A histidine sits next to a tyrosine on one of the helices of this binding site, with acidic, basic and oily side chains spread around it. The target is a metal-dependent transcriptional regulator from Deferribacterales, or possibly one domain of it, and the binder is an antibody Fv. All the structures and effects here come from a structural model, so they are plausible predictions that no experiment has checked.

Target sequence: MSNKLTMNMEDYLEAIFIILKDNPVARVTEIADRLGVKKSSVTNALKLLADKRLINYDRYSHITLTEEGEKYASEIYHKHTTLTKFLVEILCVDRKRAEENACRIEHVIDKDIFDKFERFLSFFMKNDKECLNVKEFINKEKNNK

Starting antibody: VH: EVQLVESGGGLVQPGGSLRLSCAASEFTLSEYETSWVRQAPGKGLEWVSVIGKSGGTRYADSVKGRFTISRDNSKNTLYLQMNSLRAEDTGVYYCARTSDGGFDYWGQGTLVTVSS VL: DIQMTQSPSSLSASVGDRVTITCQASQDVFYHLNWYQQKPGKAPKLLIFDANTHQTGVPSRFSASGSGTDFTFTISSLQPEDIATYYCHQSLYLPQTFGQGTRLEIK

Predicted structure:
Amino acid sequence: MSNKLTMNMEDYLEAIFIILKDNPVARVTEIADRLGVKKSSVTNALKLLADKRLINYDRYSHITLTEEGEKYASEIYHKHTTLTKFLVEILCVDRKRAEENACRIEHVIDKDIFDKFERFLSFFMKNDKECLNVKEFINKEKNNK
Amino acid sequence: EVQLVESGGGLVQPGGSLRLSCAASEFTLSEYETSWVRQAPGKGLEWVSVIGKSGGTRYADSVKGRFTISRDNSKNTLYLQMNSLRAEDTGVYYCARTSDGGFDYWGQGTLVTVSS
Amino acid sequence: DIQMTQSPSSLSASVGDRVTITCQASQDVFYHLNWYQQKPGKAPKLLIFDANTHQTGVPSRFSASGSGTDFTFTISSLQPEDIATYYCHQSLYLPQTFGQGTRLEIK
């Protein structure tokens, strides 16, 4: 079922998914800290996500994902990790900058273009003997002078 | 080189308790997600618990409420406190470090036997 | 929970043979699928992570492919030291889950 979210709402859902990887529940403070936003902004976002049935929000302010919410969040997370890996492994970007830029790109990239990124990444990591040395090419242009 | 060394395994009666330790060297535990993974004799691998970089924890349903994962950063050591042990908890317990989704370093394992 | 089903459960092959092991996830795990080798009496060793990426120092005869729910692990030319049990592992969802293992023996 499609629950179209704004880019900001996608950030909240992804943050919840990541927190739940090593916490049984997410809390407003953890989400606020992770996203660098005020608690009041988190509370407003959580109401919207709950209304869309993407999260469970209990009387103790504990947050978990619904089945639909987890599916949506995992797709956003997959874009994030794919773009980060592309930037690190193919373009030799340091991981911190790669993650920051992946976060910016993941919300705006068209699905068909993302699919091409993913297919190229898979090909590159599988067949590095058969590929042109992309890393050398990129570094050569940097150092050409 | 990166190493993980488990200790604290042994024979214990059902309902008993045991505390496993995993000493890490050549890396800082708090910079990585680390897990306990167990293997019953002649059986496959079962994820047990994880502690994240910030100290958050998760558990498999089979051990939830009985086991506690923890970390002492000053000793660079991971722990698994196992209470109310059952026969089905018998197995080799590995600590393992996460990198890029996979467990890239494992300890040698420590045997826990729960038997009357 | 995500069920990981490996096939076959065991196999025997000769030195030099091409060996293929499959792993099926009960839900889409994208590329968050890893392969381990475990020799008798030893800890598992990571061979391949993120579906197809070699861990450092892993021989080129080991390879893997797939995404989503269907994954394949291949040894292109079996060596005597490859006697082991091989496991797939999904690391996207909790609880993290492993396949039941494939025991590989040399004829």
């Amino acid at each position: 079922m499609s629950n179209k979210l704004t880019m900001n709402m996608e950030d909240y859902l992804e943050a919840i998914f990541i927190i739940l990887k090593d916490n049984p529940v997410a809390r407003v403070t953890e989400i606020a800290d992770r996203l660098g936003v005020k608690k009041s902004s988190v509370t407003n976002a959580l109401k919207l996500l709950a209304d869309k049935r993407l999260i469970n929000y209990d009387r103790y302010s504990h947050i978990t994902l619904t089945e639909e919410g987890e599916k949506y969040a995992s797709e956003i997370y997959h874009k994030h990790t794919t773009l980060t890996k592309f930037l690190v492994e193919i373009l030799c970007v340091d991981r911190k900058r790669a993650e920051e830029n992946a976060c910016r790109i993941e919300h705006v990239i068209d699905k068909d273009i993302f699919d091409k990124f993913e297919r190229f990444l898979s090909f590159f990591m599988k067949n590095d003997k058969e590929c042109l040395n992309v890393k050398e090419f990129i570094n050569k242009e940097k150092n050409n002078k | 080189e990166v190493q993980l060394v488990e200790s604290g395994g042994g024979l214990v009666q059902p309902g008993g308790s045991l505390r496993l330790s995993c000493a890490a060297s050549e890396f800082t535990l708090s910079e990585y997600e680390t897990s306990w993974v167990r293997q019953a004799p002649g059986k496959g691998l079962e994820w047990v618990s994880v502690i994240g970089k910030s100290g958050g924890t998760r558990y498999a349903d089979s051990v939830k409420g009985r086991f506690t994962i923890s970390r002492d950063n000053s000793k660079n050591t991971l722990y698994l406190q196992m209470n109310s042990l059952r026969a089905e908890d018998t197995g080799v317990y590995y600590c393992a470090r996460t990198s890029d989704g996979g467990f890239d370093y494992w300890g040698q394992g420590t045997l826990v036997t729960v038997s009357s | 929970d995500i069920q990981m089903t490996q096939s076959p459960s065991s196999l025997s092959a000769s030195v030099g043979d091409r060996v293929t092991i499959t792993c099926q996830a009960s839900q889409d795990v994208f590329y968050h699928l890893n392969w381990y080798q475990q020799k008798p009496g030893k800890a598992p060793k990571l061979l391949i992570f993120d579906a197809n990426t070699h861990q450092t120092g892993v021989p080129s005869r080991f390879s893997a492919s797939g995404s989503g729910t269907d994954f394949t692990f291949t040894i292109s030319s079996l060596q005597p030291e490859d006697i082991a049990t091989y496991y797939c592992h999904q690391s996207l969802y909790l609880p993290q889950t492993f396949g039941q293992g494939t025991r590989l023996e040399i004829k």

H: and L: mark the antibody's heavy and light chains, each numbered sequentially, and residues without a prefix belong to the target. That histidine is H78.

The light chain makes most of the starting contacts. CDR-L1 lies along the helix carrying H78, CDR-L2 reaches K85 and the stretch from S122 to K126, and CDR-L3 rests against F17, K21 and Y77. On the heavy side, CDR-H2 meets the target around D22, and H:D100 forms a salt bridge with R95. Each mutant is made from, and compared with, the best design so far, which we'll call the working design.

We begin with L:N52→G in CDR-L2. The asparagine hydrogen bonds to the side chain and backbone of S122 and lies against M125 and K126. The mutant is predicted to bind more weakly, so it is set aside. Glycine keeps only a faint contact with K126, and probably leaves this patch uncovered because it has no side chain to offer.

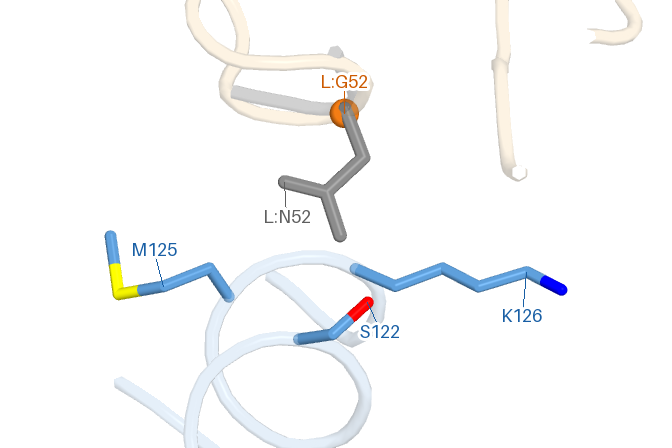
L:N52→G beside S122, M125 and K126, with the old side chain in gray, the new one in orange and target residues in blue. Only one of the repeated predictions is pictured each time, with dashes for its possible hydrogen bonds; the text counts only contacts that most of the models share.

Next is H:T34→M/H:S54→R. The threonine, in CDR-H1, has no lasting contact with the target, and the CDR-H2 serine just grazes D22. This pair is predicted to bind more tightly and becomes the working design. The contacts don't explain why: the methionine stays off the target, and the arginine lands near R34, a like charge. Either swap could be responsible.

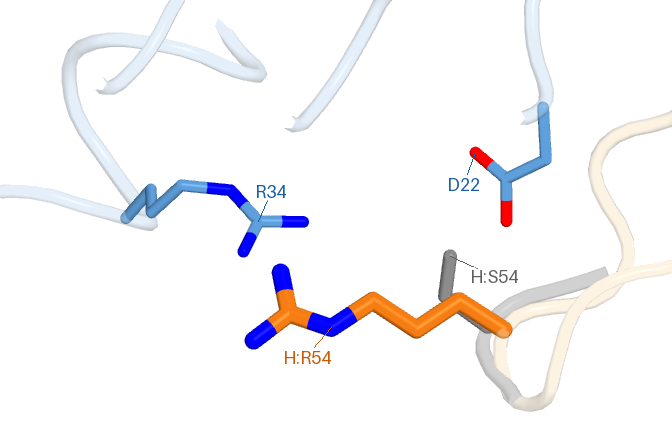
H:S54→R with D22 and R34.

H:G56→E/L:L92→P changes both chains. The CDR-H2 glycine brushes D22 and N23, while the CDR-L3 leucine nestles against F17 and Y77 and makes a backbone hydrogen bond to K21. The model predicts far weaker binding, and both swaps are dropped. It finds no reliable placement for the antibody, so there are no new contacts to read. Proline may distort CDR-L3, or glutamate may be repelled by D22.

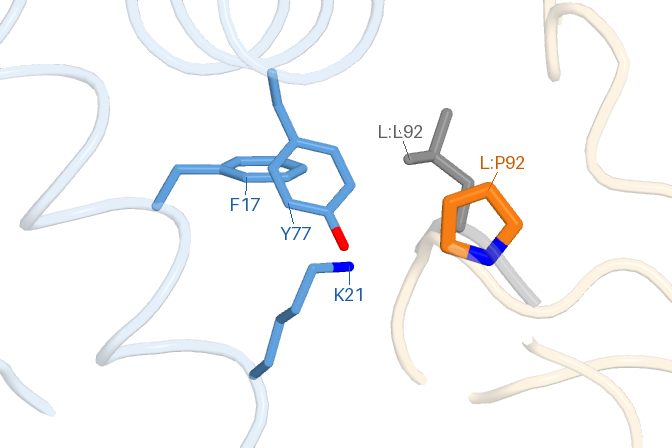
L:L92→P overlaid on the working design's pose, with F17, K21 and Y77.

H:G56→S/L:F30→N/L:L92→D revisits those positions and adds a CDR-L1 phenylalanine that lies across S74, E75 and H78. It too is predicted to bind far more weakly, with no dependable pose. Replacing two greasy side chains with small polar ones plausibly strips away packing, though the serine may contribute.

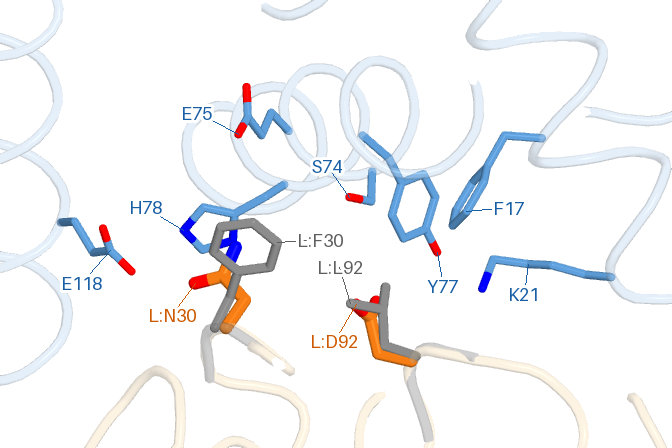
L:L92→D and L:F30→N overlaid on the working design's pose, with F17, K21, S74, E75, Y77, H78 and E118.

In H:T57→D/L:N52→F/L:Y93→P, all the original residues make hydrogen bonds. The CDR-H2 threonine pairs backbone to backbone with D22, the asparagine bonds to S122, and the CDR-L3 tyrosine bonds to S74 while pressing against F17 and E70. Predicted binding is much weaker, and the mutant is discarded. Its docking is uncertain. An acid beside D22 and a proline in place of a well-packed ring are both suspects, and the phenylalanine can't be judged in their company.

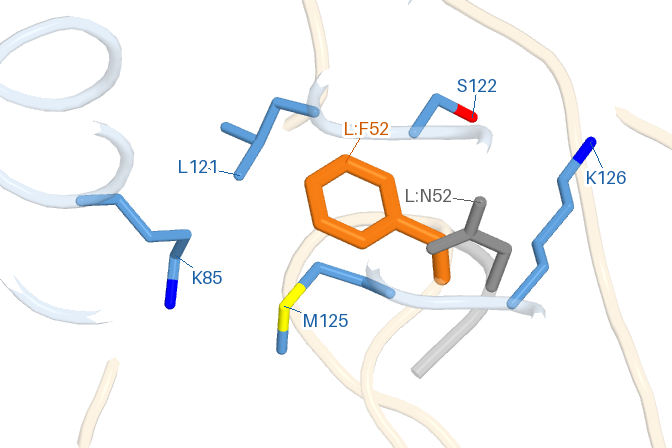
L:N52→F with K85, L121, S122, M125 and K126.

L:Y31→R replaces a CDR-L1 tyrosine that sits against H78 and T82 and hydrogen bonds to T81 and T82. The result is predicted to bind more weakly, and the tyrosine stays. Arginine keeps H78 but leaves the threonines, reaching to E118 and bonding to S122. Those new contacts may not repay the cost of confining a long, charged side chain here.

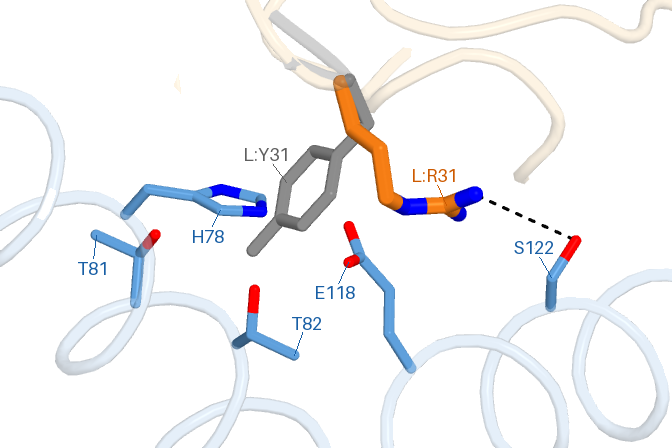
L:Y31→R with H78, T81, T82, E118 and S122.

L:V29→I adds a methyl group to a CDR-L1 residue with no steady hold on the target. This mutant is predicted to bind more tightly and takes over as the working design. The isoleucine makes no steady contact either, but its neighbors shift: L:Y31 picks up E118 and gives up its bond to T81, and L:H32 gains a hydrogen bond to H78. Fuller packing beneath the loop may be adjusting how it meets the helix.

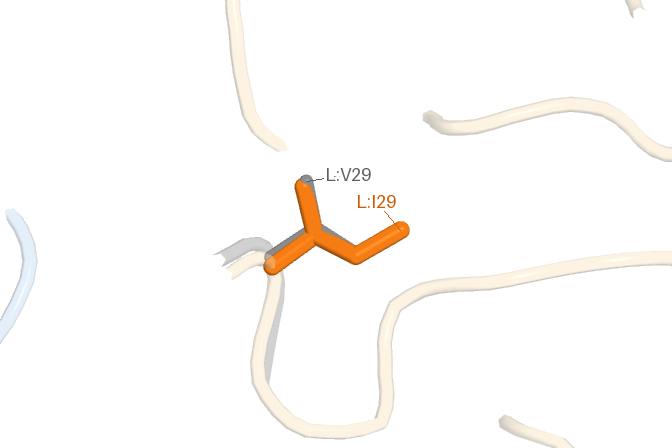
L:V29→I, with no target residue near enough to be drawn.

Then comes H:G56→L/L:F49→V/L:T53→P. The glycine skims D22 and N23, the framework phenylalanine is just within reach of K85, and the CDR-L2 threonine leans on M125. Binding is expected to be far weaker, so none of these is kept. The model can't settle on a complex. Leucine could crowd the loop near N23, while the light-chain swaps could reshape CDR-L2.

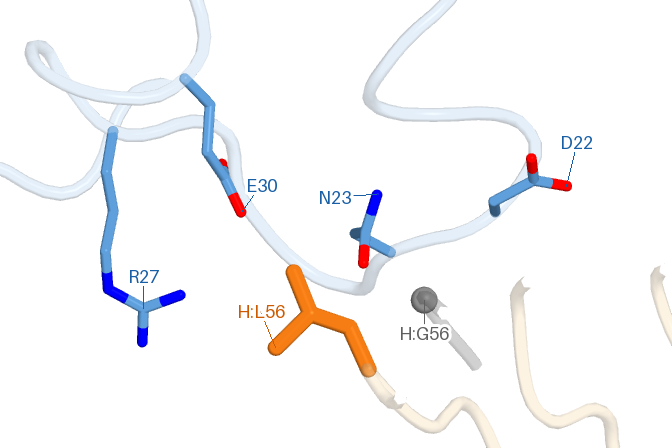
H:G56→L with D22, N23, R27 and E30.

L:F30→Q/L:F49→I/L:L94→I alters the ring over S74, E75 and H78, the framework residue near K85, and a CDR-L3 leucine resting on K21. The prediction is again much weaker binding, with no trustworthy pose. Losing the L:F30 ring is a reasonable explanation, but both isoleucines branch close to the backbone and could disturb their surroundings.

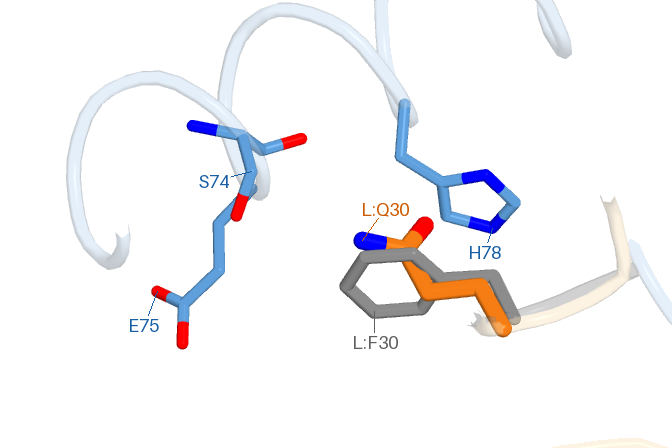
L:F30→Q overlaid on the working design's pose, with S74, E75 and H78.

L:L94→A changes only that leucine against K21. The mutant is predicted to bind more tightly, and the alanine joins the working design. It still touches K21, so the contacts offer little explanation. Perhaps a methyl group is enough here and lets the loop settle more easily.

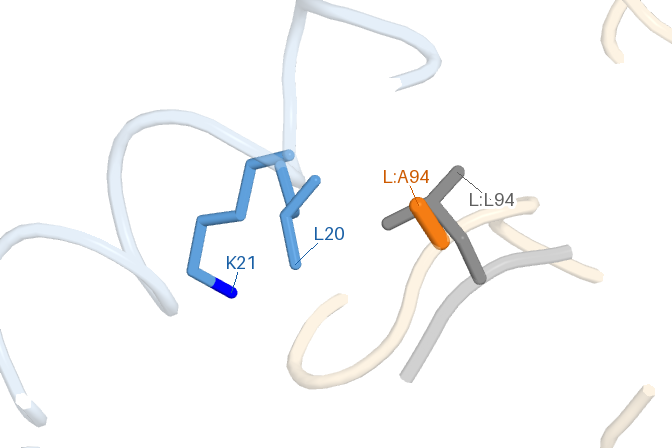
L:L94→A with L20 and K21.

H:G56→Y/H:T57→R/L:H32→M takes in the glycine near D22 and N23, the threonine paired with the D22 backbone, and the CDR-L1 histidine bonded to H78. It is predicted to bind far more weakly and goes no further. No convincing pose emerges. Adjacent bulky residues may not fit in CDR-H2, and methionine is a poor substitute for histidine as a hydrogen-bonding partner.

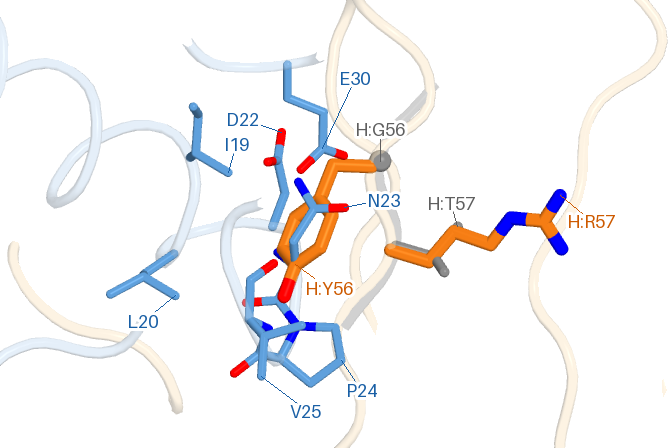
H:G56→Y and H:T57→R overlaid on the working design's pose, with I19, L20, D22, N23, P24, V25 and E30.

With L:F30→Y/L:T53→I/L:Y93→I, each light-chain loop gets a swap. The phenylalanine covers S74, E75 and H78, the threonine bonds to K85 and touches M125, and the tyrosine meets F17, E70 and S74. The model has this mutant binding more weakly, so the working design stands. The new tyrosine keeps E75 and H78, L:I53 keeps M125, and L:I93 keeps F17 and E70. But the hydrogen bonds to K85 and S74 are gone, and positions 30 and 93 both let go of S74, though L:L92 now reaches it. Any of these losses could matter.

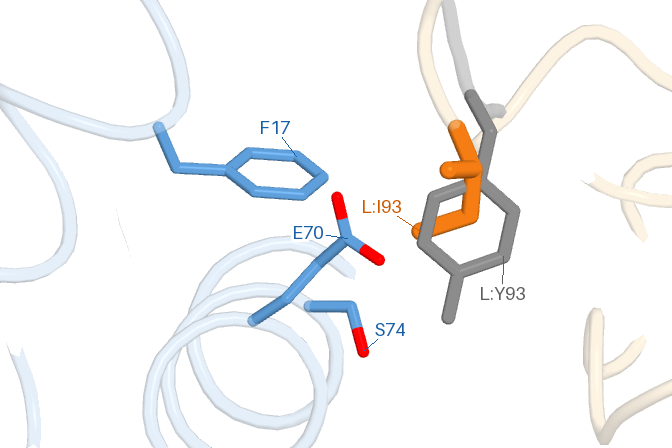
L:Y93→I with F17, E70 and S74.

H:G52→N/H:G56→T/L:F30→D replaces two CDR-H2 glycines that lightly touch D22, along with the ring beside H78. Far weaker binding is predicted, and the antibody has no well-defined position. Aspartate would put a negative charge next to E75, and the heavy-chain loop may need its glycines for room or flexibility.

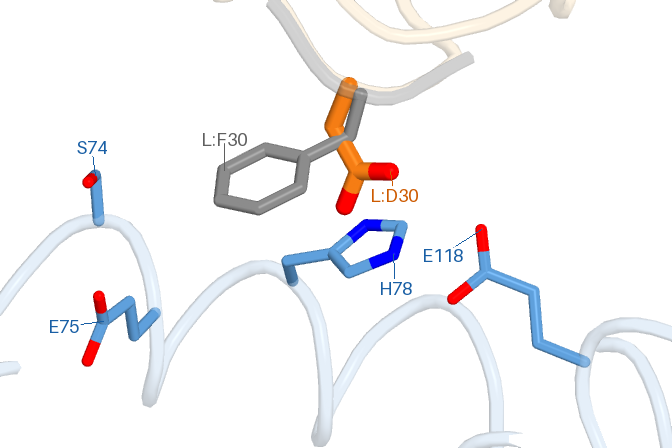
L:F30→D overlaid on the working design's pose, with S74, E75, H78 and E118.

In H:R58→S/L:F30→M/L:L92→P, the CDR-H2 arginine bonds to the L20 backbone and lies against D22, the phenylalanine covers S74, E75 and H78, and the leucine touches F17, Y77 and K21. This combination is also predicted to bind much more weakly and is left behind. The pose is again unresolved. Serine is probably too short to stand in for arginine, but with separate patches changed at once, the blame can't be assigned.

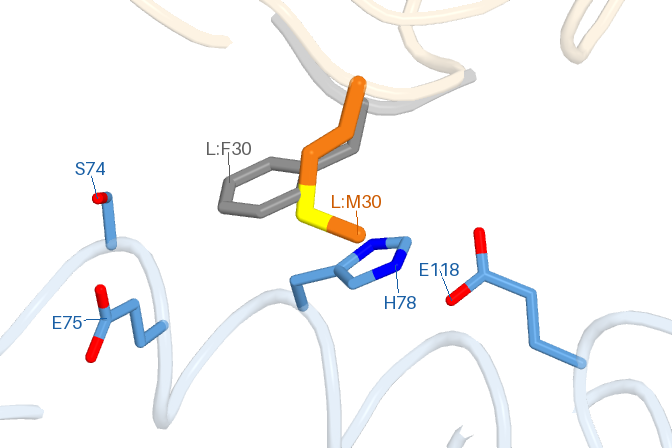
L:F30→M overlaid on the working design's pose, with S74, E75, H78 and E118.

L:Y31→N returns to the CDR-L1 tyrosine, which now contacts H78, T82 and E118 and hydrogen bonds to T82. The mutant is predicted to bind about as tightly as the working design, which stays unchanged. Asparagine only brushes H78, so the tyrosine's contacts seem to be worth less than they look. That suggests the earlier arginine suffered from its own charge or length more than from the missing ring.

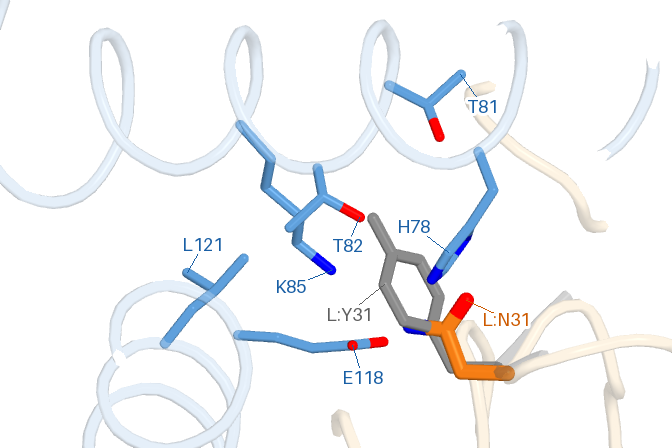
L:Y31→N with H78, T81, T82, K85, E118 and L121.

H:E33→P/L:N52→Y/L:Y93→F involves a CDR-H1 glutamate near the like-charged D22, the asparagine that bonds to S122 and touches K126, and the tyrosine against F17, E70 and S74. Tighter binding is predicted, and all three swaps are carried forward. Proline has no steady target contact but removes the repulsion. The new tyrosine trades hydrogen bonds for packing across S122, M125 and K126, and phenylalanine keeps the old ring's neighbors without bonding to S74. Charge relief and better coverage are both plausible reasons, and their shares can't be separated.

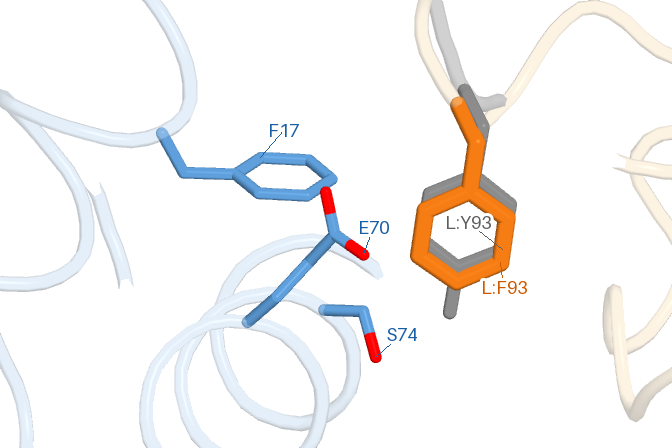
L:Y93→F with F17, E70 and S74.

That mutant is the best overall. It carries H:E33→P/H:T34→M/H:S54→R/L:V29→I/L:N52→Y/L:Y93→F/L:L94→A and is predicted to bind far more tightly than the starting antibody. In its confidently modelled interface, H:R54 forms a salt bridge with D33 while remaining close to R34.

Final antibody: VH: EVQLVESGGGLVQPGGSLRLSCAASEFTLSEYPMSWVRQAPGKGLEWVSVIGKRGGTRYADSVKGRFTISRDNSKNTLYLQMNSLRAEDTGVYYCARTSDGGFDYWGQGTLVTVSS VL: DIQMTQSPSSLSASVGDRVTITCQASQDIFYHLNWYQQKPGKAPKLLIFDAYTHQTGVPSRFSASGSGTDFTFTISSLQPEDIATYYCHQSLFAPQTFGQGTRLEIK

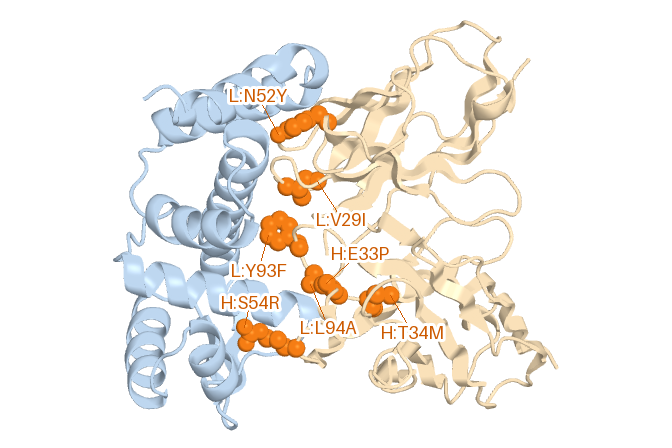
The final complex, with the target in pale blue, the antibody in pale orange and the side chains that differ from the start as orange spheres.

For this target, the predictions favor a hydrophobic light-chain core: phenylalanine at L:30 over S74, E75 and H78, leucine at L:92 against F17 and Y77, and an aromatic ring at L:93, whose hydroxyl appears optional. L:52 seems to need a side chain that covers the S122 to K126 patch, with tyrosine in the best design. Polar contacts surround this core, with L:H32 bonding to H78, L:D50 and L:T53 to K85, H:D100 to R95, and H:T57 and H:R58 to the backbone at D22 and L20. Single swaps support isoleucine at L:29 and a small residue at L:94, while L:31 accepts tyrosine or asparagine.

The predictions argue against glycine at L:52 and arginine at L:31. They also discourage acids near D22 or E75, prolines at L:53, L:92 or L:93, and replacing H:G56, L:F30 or L:F49, although those warnings rest on mutants with several swaps at once.